A binder for this site on a CBS domain-containing protein faces a mixed chemical problem: the target's helices display aromatic and aliphatic side chains right beside charged and polar ones. Covering the oily groups shields them from water, but any polar group covered along with them needs a new partner.

Target sequence: MTRVPITPLIRTQYLTLAPETPIRRATALLVESREAVAPVLHDDGQMVGLLTQKDCFRSALHASYYREWTGNVSDHMSRTVVFADANDDLIKLAEMFLAYPHRILPVCDAEQLVGLVHRSDILTELVRLG

The starting design is a helical minibinder of 66 residues: MTMEEAAREFAQKVAEGTATDEELEEFLKRLHEFYYENGADELRALLEQFFSEELVDLFIFFVETQ

This is the structural model for those sequences.
Amino acid sequence: MTRVPITPLIRTQYLTLAPETPIRRATALLVESREAVAPVLHDDGQMVGLLTQKDCFRSALHASYYREWTGNVSDHMSRTVVFADANDDLIKLAEMFLAYPHRILPVCDAEQLVGLVHRSDILTELVRLG
Amino acid sequence: MTMEEAAREFAQKVAEGTATDEELEEFLKRLHEFYYENGADELRALLEQFFSEELVDLFIFFVETQ
């Protein structure tokens, strides 16, 4: 068995947001940090959602129509979040990226966020090993 | 349809509050194609004719992070 762990591919430096952060500020933070997504964490570190570029576009389009940004991250974030398990292997992650339209997945260990994994890193590793 | 015509049409939908998720996705695909062929500076110059600075920043961010 050539199980390849994903642990070295887990990125641990990334933007996180609080649910009460105003959505305009959160959008600016994503742009400034060049992050495509940001996990939304409660005070205790529990991930309660994910803010994506699509969420930011939808809030920005609403702001253009109303001529005002309204609401917080919790009002706009995705609450049904697909995540990988820290114990998943490379092939499992490849299958997940084929099954879902996401380029980045949060990685959890025992229901705690431990990082993000990017499709491009999975693909690069598959090419390297092939 | 030219990228300028597409931007004008989408901007009208944004101004009217009628832009759908599907229309946004289609517009983003056209932006990505234009960016690939022309680069960020030309895309920004085009988008600034039709959209707020904040929306332009988001569009550029999207195409640069794909």
């Amino acid at each position: 068995m050539t199980r390849v762990p994903i642990t070295p591919l887990i990125r641990t430096q990334y933007l996180t947001l609080a649910p009460e952060t105003p959505i305009r500020r959160a959008t600016a933070l994503l742009v400034e940090s060049r992050e495509a997504v940001a996990p939304v964490l409660h005070d205790d570190g529990q991930m309660v959602g994910l803010l994506t570029q699509k969420d930011c576009f939808r809030s920005a389009l609403h702001a253009s129509y109303y001529r005002e940004w309204t609401g917080n991250v919790s009002d706009h974030m995705s609450r049904t979040v697909v995540f990988a398990d820290a114990n998943d292997d490379l092939i499992k992650l490849a299958e997940m990226f084929l099954a879902y339209p996401h380029r980045i997945l949060p990685v959890c260990d025992a229901e705690q966020l431990v990082g993000l994994v990017h499709r491009s890193d999975i693909l690069t590793e598959l090419v390297r090993l092939g | 349809m030219t990228m300028e015509e597409a931007a004008r049409e989408f901007a009208q939908k944004v101004a009217e509050g009628t832009a759908t998720d599907e229309e946004l996705e289609e517009f983003l695909k056209r932006l990505h194609e234009f960016y690939y062929e022309n680069g960020a500076d030309e895309l920004r110059a085009l988008l600034e004719q039709f959209f707020s600075e904040e929306l332009v920043d988001l569009f550029i961010f999207f195409v640069e992070t794909q």

All structures and binding changes described here are computed predictions, not laboratory measurements.

At the start, binder Leu24, Leu28, Leu58, Phe59 and Phe62 surround target Phe57, while binder Phe10, Val14 and Leu55 meet target Leu61. Binder Asp21, Glu25, Glu54 and Glu64 form salt bridges with target Arg58, Lys54, Arg24 and Arg34, respectively. Substitutions always refer to the binder, and each variant is built on and compared with the baseline, the best design so far.

## Variant 1: E54Q/L55V/L58E

As a result of E54Q/L55V/L58E, much predicted affinity is lost. In the baseline, binder Glu54 pairs with target Arg24 and hydrogen-bonds to target Trp69, Leu55 touches target Leu61, and Leu58 nestles against target Thr27, Cys56 and Phe57.

The variant has no reliable bound structure, so its contacts are unknown. Burying a carboxylate at position 58 is a plausible cost, since a charge gives up its water reluctantly, but the other substitutions may contribute.

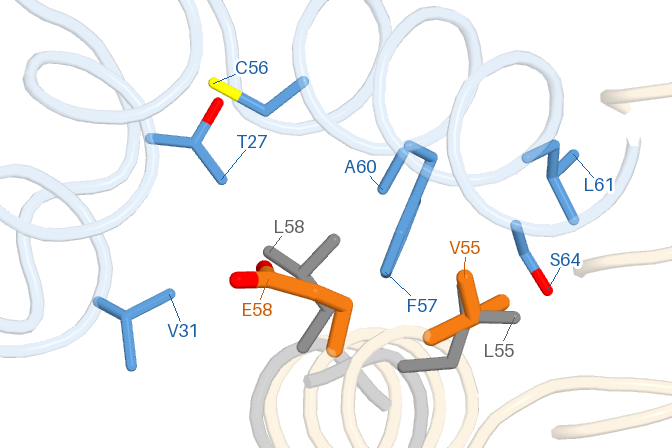
L58E and L55V, with old side chains in gray and new ones in orange, near target residues in blue, including Thr27, Phe57 and Leu61. Each close-up shows one of several predicted models, with close polar atoms joined by dashes; the text goes by what most predictions agree on, which may be fewer bonds.

## Variant 2: D57A

What D57A does to predicted binding is improve it. Binder position 57, on helix 4, has no lasting target contact as either aspartate or alanine, so contacts do not explain the gain. Alanine favors helices more than aspartate does and may steady this one. D57A joins the baseline.

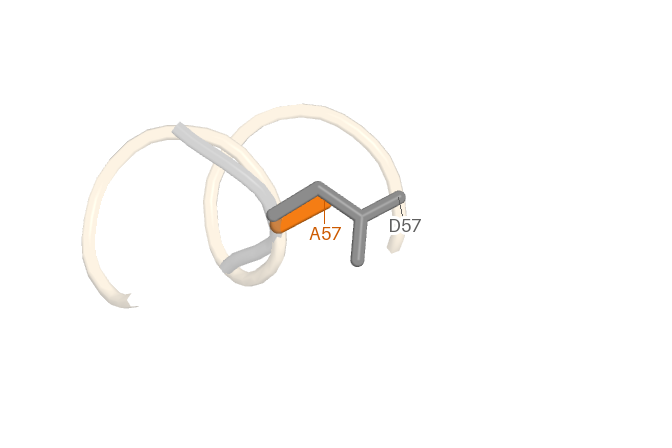
D57A, with no target residue close enough to be drawn.

## Variant 3: E25A/L28R/L58I

Per the model, binding after E25A/L28R/L58I moves sharply downward. No dependable complex emerges. Alanine cannot keep binder Glu25's salt bridge to target Lys54, arginine brings charge where Leu28 meets target Phe57, and isoleucine shifts the branch point of Leu58 toward the backbone. Any of these could be responsible.

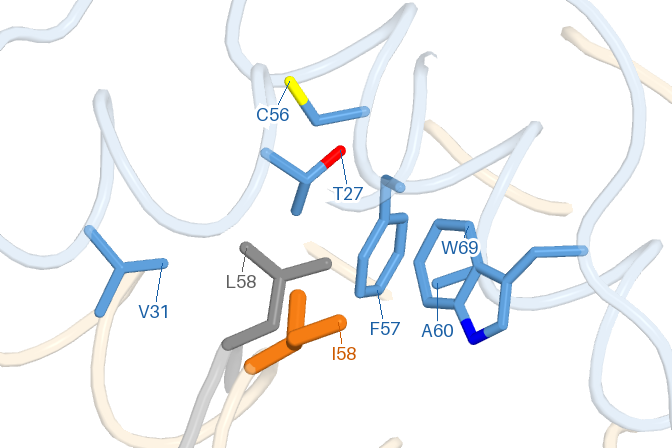
L58I beside target residues including Thr27, Cys56 and Phe57.

## Variant 4: L28A

As a result of L28A alone, predicted affinity falls steeply. Binder Leu28 reaches from helix 2 to target Phe57, and with alanine there the model cannot place the binder with confidence. Alanine is nonpolar and comfortable in a helix, so the likely problem is missing volume, whether against the target's ring or between the binder's own helices.

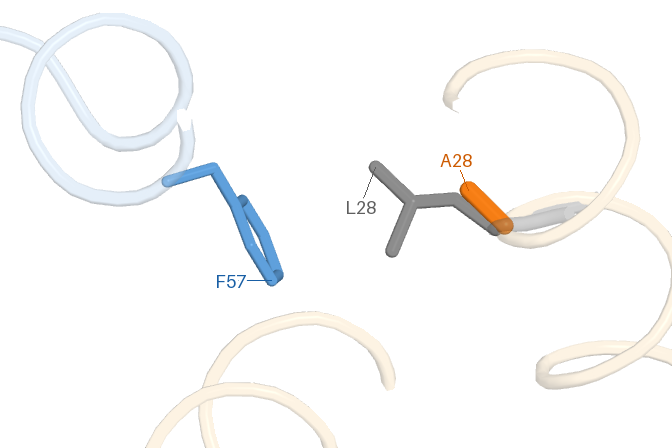
L28A beside target Phe57.

## Variant 5: L24I/F59E

What L24I/F59E does to modelled binding is reduce it greatly. In the baseline, binder Leu24 spans target Phe57 and Leu61, and binder Phe59 also rests on that phenylalanine. The variant's placement is uncertain. Putting a charge into this oily cluster looks more disruptive than exchanging leucine for its isomer, though the effects cannot be separated.

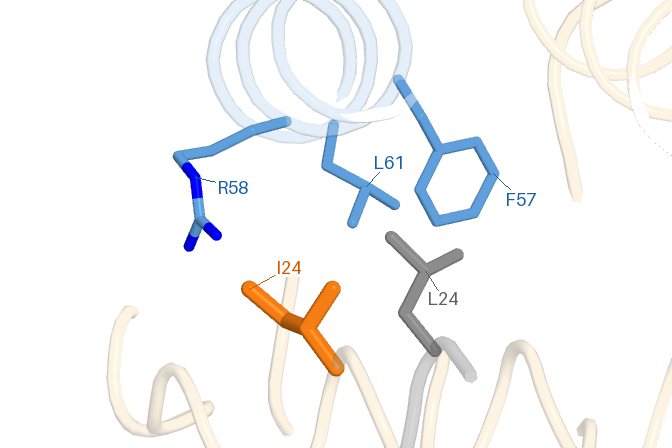
L24I near target Phe57, Arg58 and Leu61.

## Variant 6: D21A/F62V

Computed binding after D21A/F62V moves far downward. The substitutions remove the carboxylate that pairs with target Arg58 and a ring that lies against target Phe57, and no trustworthy arrangement remains. Valine is hydrophobic but shorter and less suited to a helix, so poorer packing may compound the missing salt bridge.

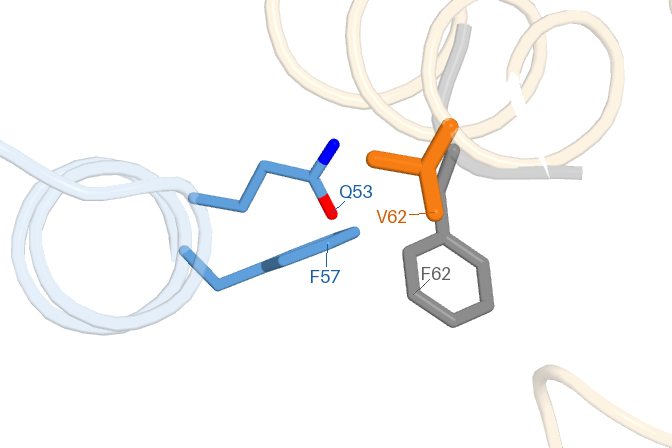
F62V near target Gln53 and Phe57.

## Variant 7: D21M/E54I/L58V

With D21M/E54I/L58V, a great deal of predicted affinity is lost. The binder gives up its acidic partners for target Arg58 and Arg24, and the side chain facing target Thr27, Cys56 and Phe57 shrinks. Without a credible complex, we can only infer that nonpolar replacements fail to make up for the original charge pairing and fit.

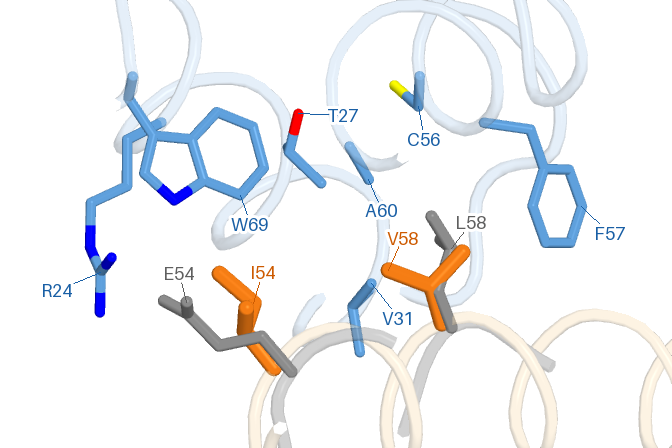
L58V and E54I among target residues including Arg24, Thr27, Phe57 and Trp69.

## Variant 8: L58E/E64K

What L58E/E64K does to expected binding is weaken it severely. The model settles on no clear binding mode. Glutamate again occupies a nonpolar packing position, while lysine turns binder Glu64's attraction to target Arg34 into possible repulsion. Either could account for the loss.

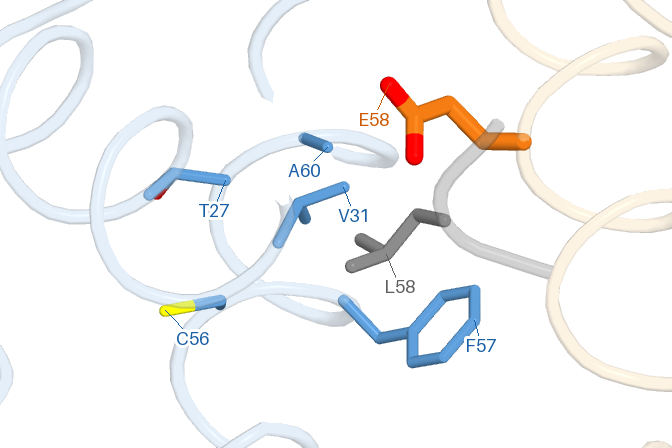
L58E facing target residues including Thr27, Cys56 and Phe57.

## Variant 9: L24I/F59I/F61Y

Per the model, binding after L24I/F59I/F61Y drops a long way. Here there is a structure to inspect. Both isoleucines still touch target Phe57, but binder position 24 loses target Leu61, and binder Leu58 loses target Cys56.

Binder Phe61 lies across target Leu30, Val31, Arg34, Glu35 and Gln53. Tyrosine keeps the packing with Val31 and Arg34 and hydrogen-bonds to the target backbone at Arg34 and Glu35. Binder Leu55 also gains target Phe57, and Phe62 gains target Gln53. New contacts need not add up to improvement: a poorer fit of the branched isoleucines may outweigh them.

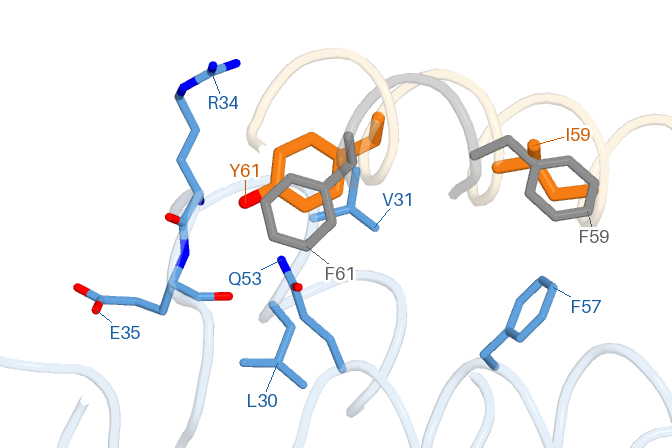
F61Y and F59I with target residues including Val31, Arg34, Glu35 and Phe57.

## Variant 10: E16K/E54P/L58Y

As a result of E16K/E54P/L58Y, computed affinity suffers heavily. Binder Glu16 only grazes target Tyr65, so suspicion falls on helix 4. Proline cannot reproduce Glu54's polar links to target Arg24 and Trp69, and tyrosine may be too bulky for Leu58's niche. The complex is too uncertain to check either idea.

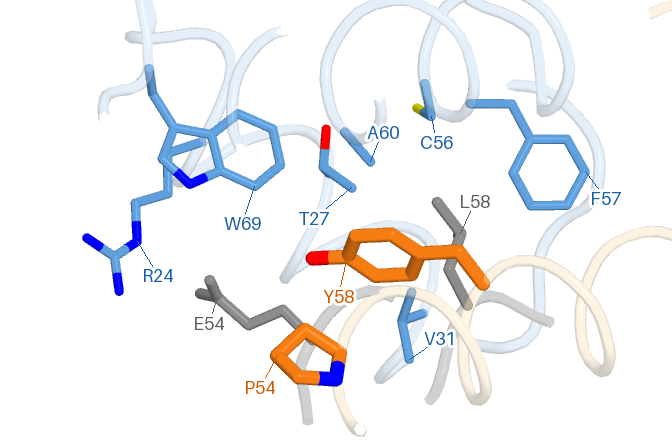
L58Y and E54P near target residues including Arg24, Cys56, Phe57 and Trp69.

## Variant 11: F10D/E16D

What F10D/E16D does to predicted binding is cut it drastically. E16D keeps the charge at a marginal contact, whereas F10D replaces a helix 1 ring lying on target Leu61 with a small acid. The latter is the likelier cause and might also disturb the binder's fold, but there is no reliable complex to examine.

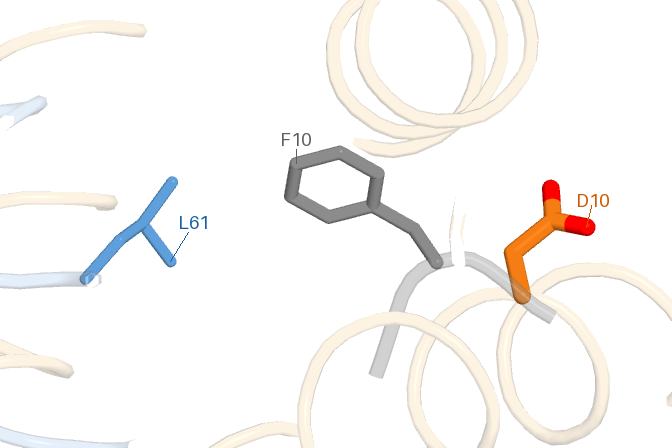
F10D beside target Leu61.

## Variant 12: E22K/F61N

Modelled binding after E22K/F61N moves strongly upward. Binder Asn61 gives up most of phenylalanine's packing but still touches target Val31. It hydrogen-bonds to the backbone of target Glu35, and its own backbone bonds to target Gln53. Binder Phe62 gains contact with that glutamine, while Glu54 loses its hydrogen bond to target Trp69.

A compact amide may suit this partly polar edge better than a large ring. However, position 22 on helix 2 could contribute through overall charge, despite having no stable target contact before or after. Both substitutions enter the baseline.

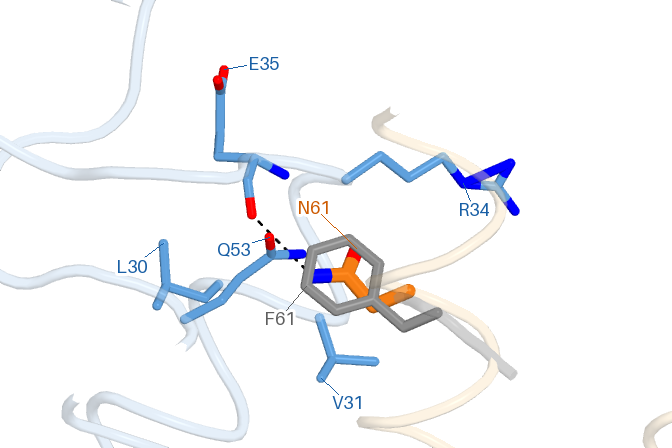
F61N among target Leu30, Val31, Arg34, Glu35 and Gln53.

## Variant 13: A19V/A45S/I60M

As a result of A19V/A45S/I60M, predicted affinity is gained. In the binder loop between helices 1 and 2, Val19 reaches target Leu61, where alanine makes no steady contact. Binder positions 45 and 60 still lack a regular target partner. Binder Asn61 trades its bond to the backbone of target Glu35 for a further one to target Gln53.

Extending the nonpolar cover over target Leu61 is the most direct explanation, although valine is not tested alone. All three substitutions are carried forward.

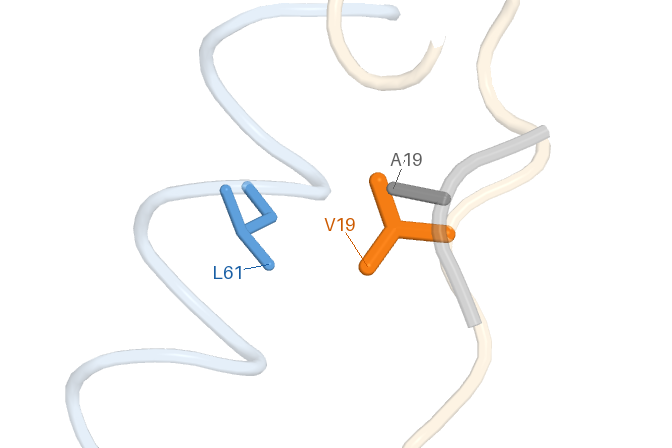
A19V beside target Leu61.

## Variant 14: A15E/E16A/F59K

What A15E/E16A/F59K does to computed binding is reduce it sharply. Binder Ala15 and Glu16 merely brush target Tyr65, but Phe59 helps enclose target Phe57. The variant cannot be positioned reliably. Losses now accompany both lysine and glutamate at position 59, suggesting that charge of either sign is unwelcome there.

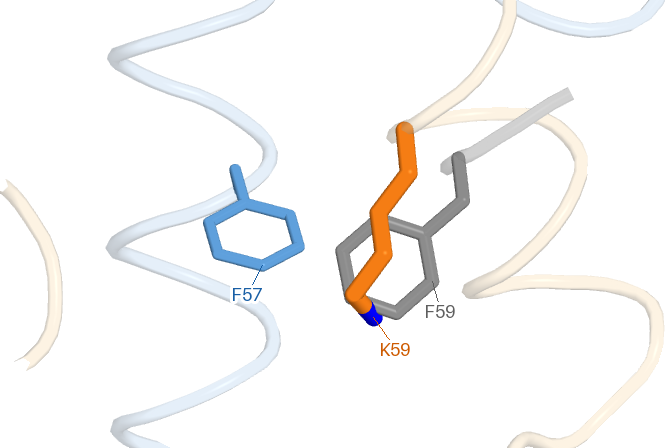
F59K beside target Phe57.

## Variant 15: L24A/F59L

Per the model, binding after L24A/F59L falls far below the baseline. Binder Leu59 still meets target Phe57, but Ala24 hardly reaches that ring and no longer touches target Leu61. Binder Leu55 also loses target Leu61, and Asn61 loses its backbone bond to target Gln53.

New contacts appear, including binder Phe10 with target Phe57 and Leu58 with target Val31. The interface seems to resettle around the smaller side chains without recovering its fit.

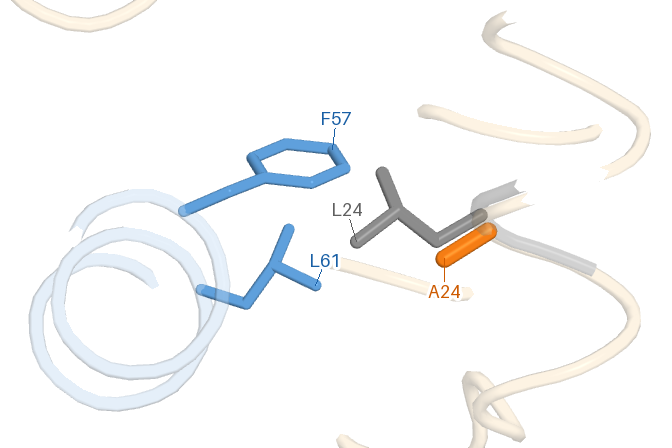
L24A near target Phe57 and Leu61.

## Variant 16: E64P

As a result of E64P, much of the expected affinity is lost. The salt bridge to target Arg34 disappears, and proline finds no steady partner. Binder Asn61 loses its hydrogen bonds to target Gln53 and Thr65 its packing against target Arg34, although Leu55 gains target Ala60.

Proline lacks the backbone NH that a helix uses for hydrogen bonding, so it probably distorts the end of helix 4. Even this single substitution therefore does not isolate the value of the salt bridge.

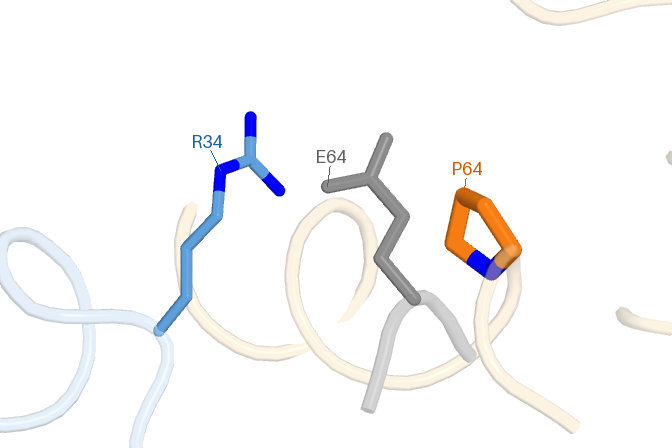
E64P beside target Arg34.

## Variant 17: A15D/D21M/F62R

What A15D/D21M/F62R does to predicted binding is diminish it greatly. Binder position 15 still only skims target Tyr65. Met21 leans on target Lys54 in place of the salt bridge to target Arg58, while Arg62 keeps phenylalanine's target neighbors, Gln53 and Phe57.

Binder Val19 and Leu24 both lose target Leu61, and Asn61 loses its backbone bond to target Gln53. Gains elsewhere, including a hydrogen bond from binder Gln66 to target Arg103, do not compensate. The lost charge pair and a new positive charge on an already basic site are both plausible causes.

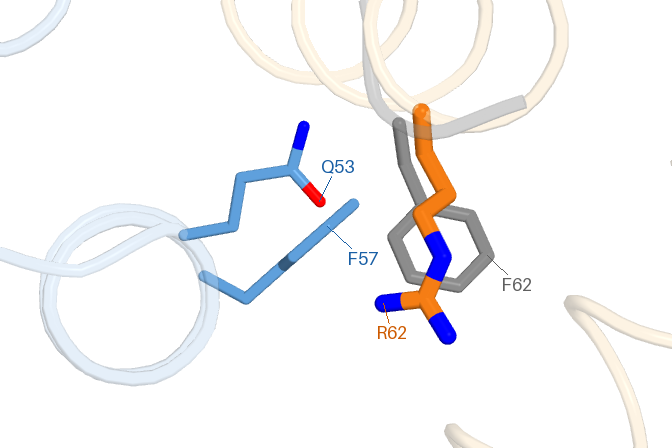
F62R near target Gln53 and Phe57.

## The resulting design

The best design overall is variant 13, which carries A19V/E22K/A45S/D57A/I60M/F61N and is predicted to bind far better than the start, with a confidently modelled interface.

Final sequence: MTMEEAAREFAQKVAEGTVTDKELEEFLKRLHEFYYENGADELRSLLEQFFSEELVALFMNFVETQ

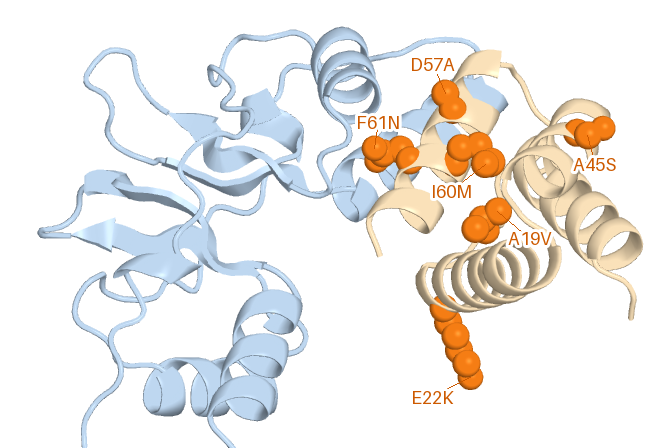
The whole final complex, with the target in pale blue, the binder in pale orange and side chains that differ from the start as orange spheres.

## What this target wants

The predictions favor a close-fitting nonpolar cover over target Phe57 and Leu61, supplied by binder leucines 24, 28, 55 and 58, phenylalanines 10, 59 and 62, and valines 14 and 19. The evidence is cleanest for Leu28, where shortening alone is very costly. The others are supported by their contacts or by combined substitutions.

Around this center, the favored design keeps acids at binder positions 21, 25, 54 and 64 opposite the target's basic residues, with small polar Asn61 and Thr65 bonding to target Gln53. Alanine is preferred to aspartate at binder position 57, even without a direct contact.

The predictions argue against charge in the nonpolar cluster, against shrinking or reshaping its leucines and phenylalanines, and against proline in helix 4. Every predicted gain leaves that cluster's existing residues in place and comes with changes at its edge or away from the interface.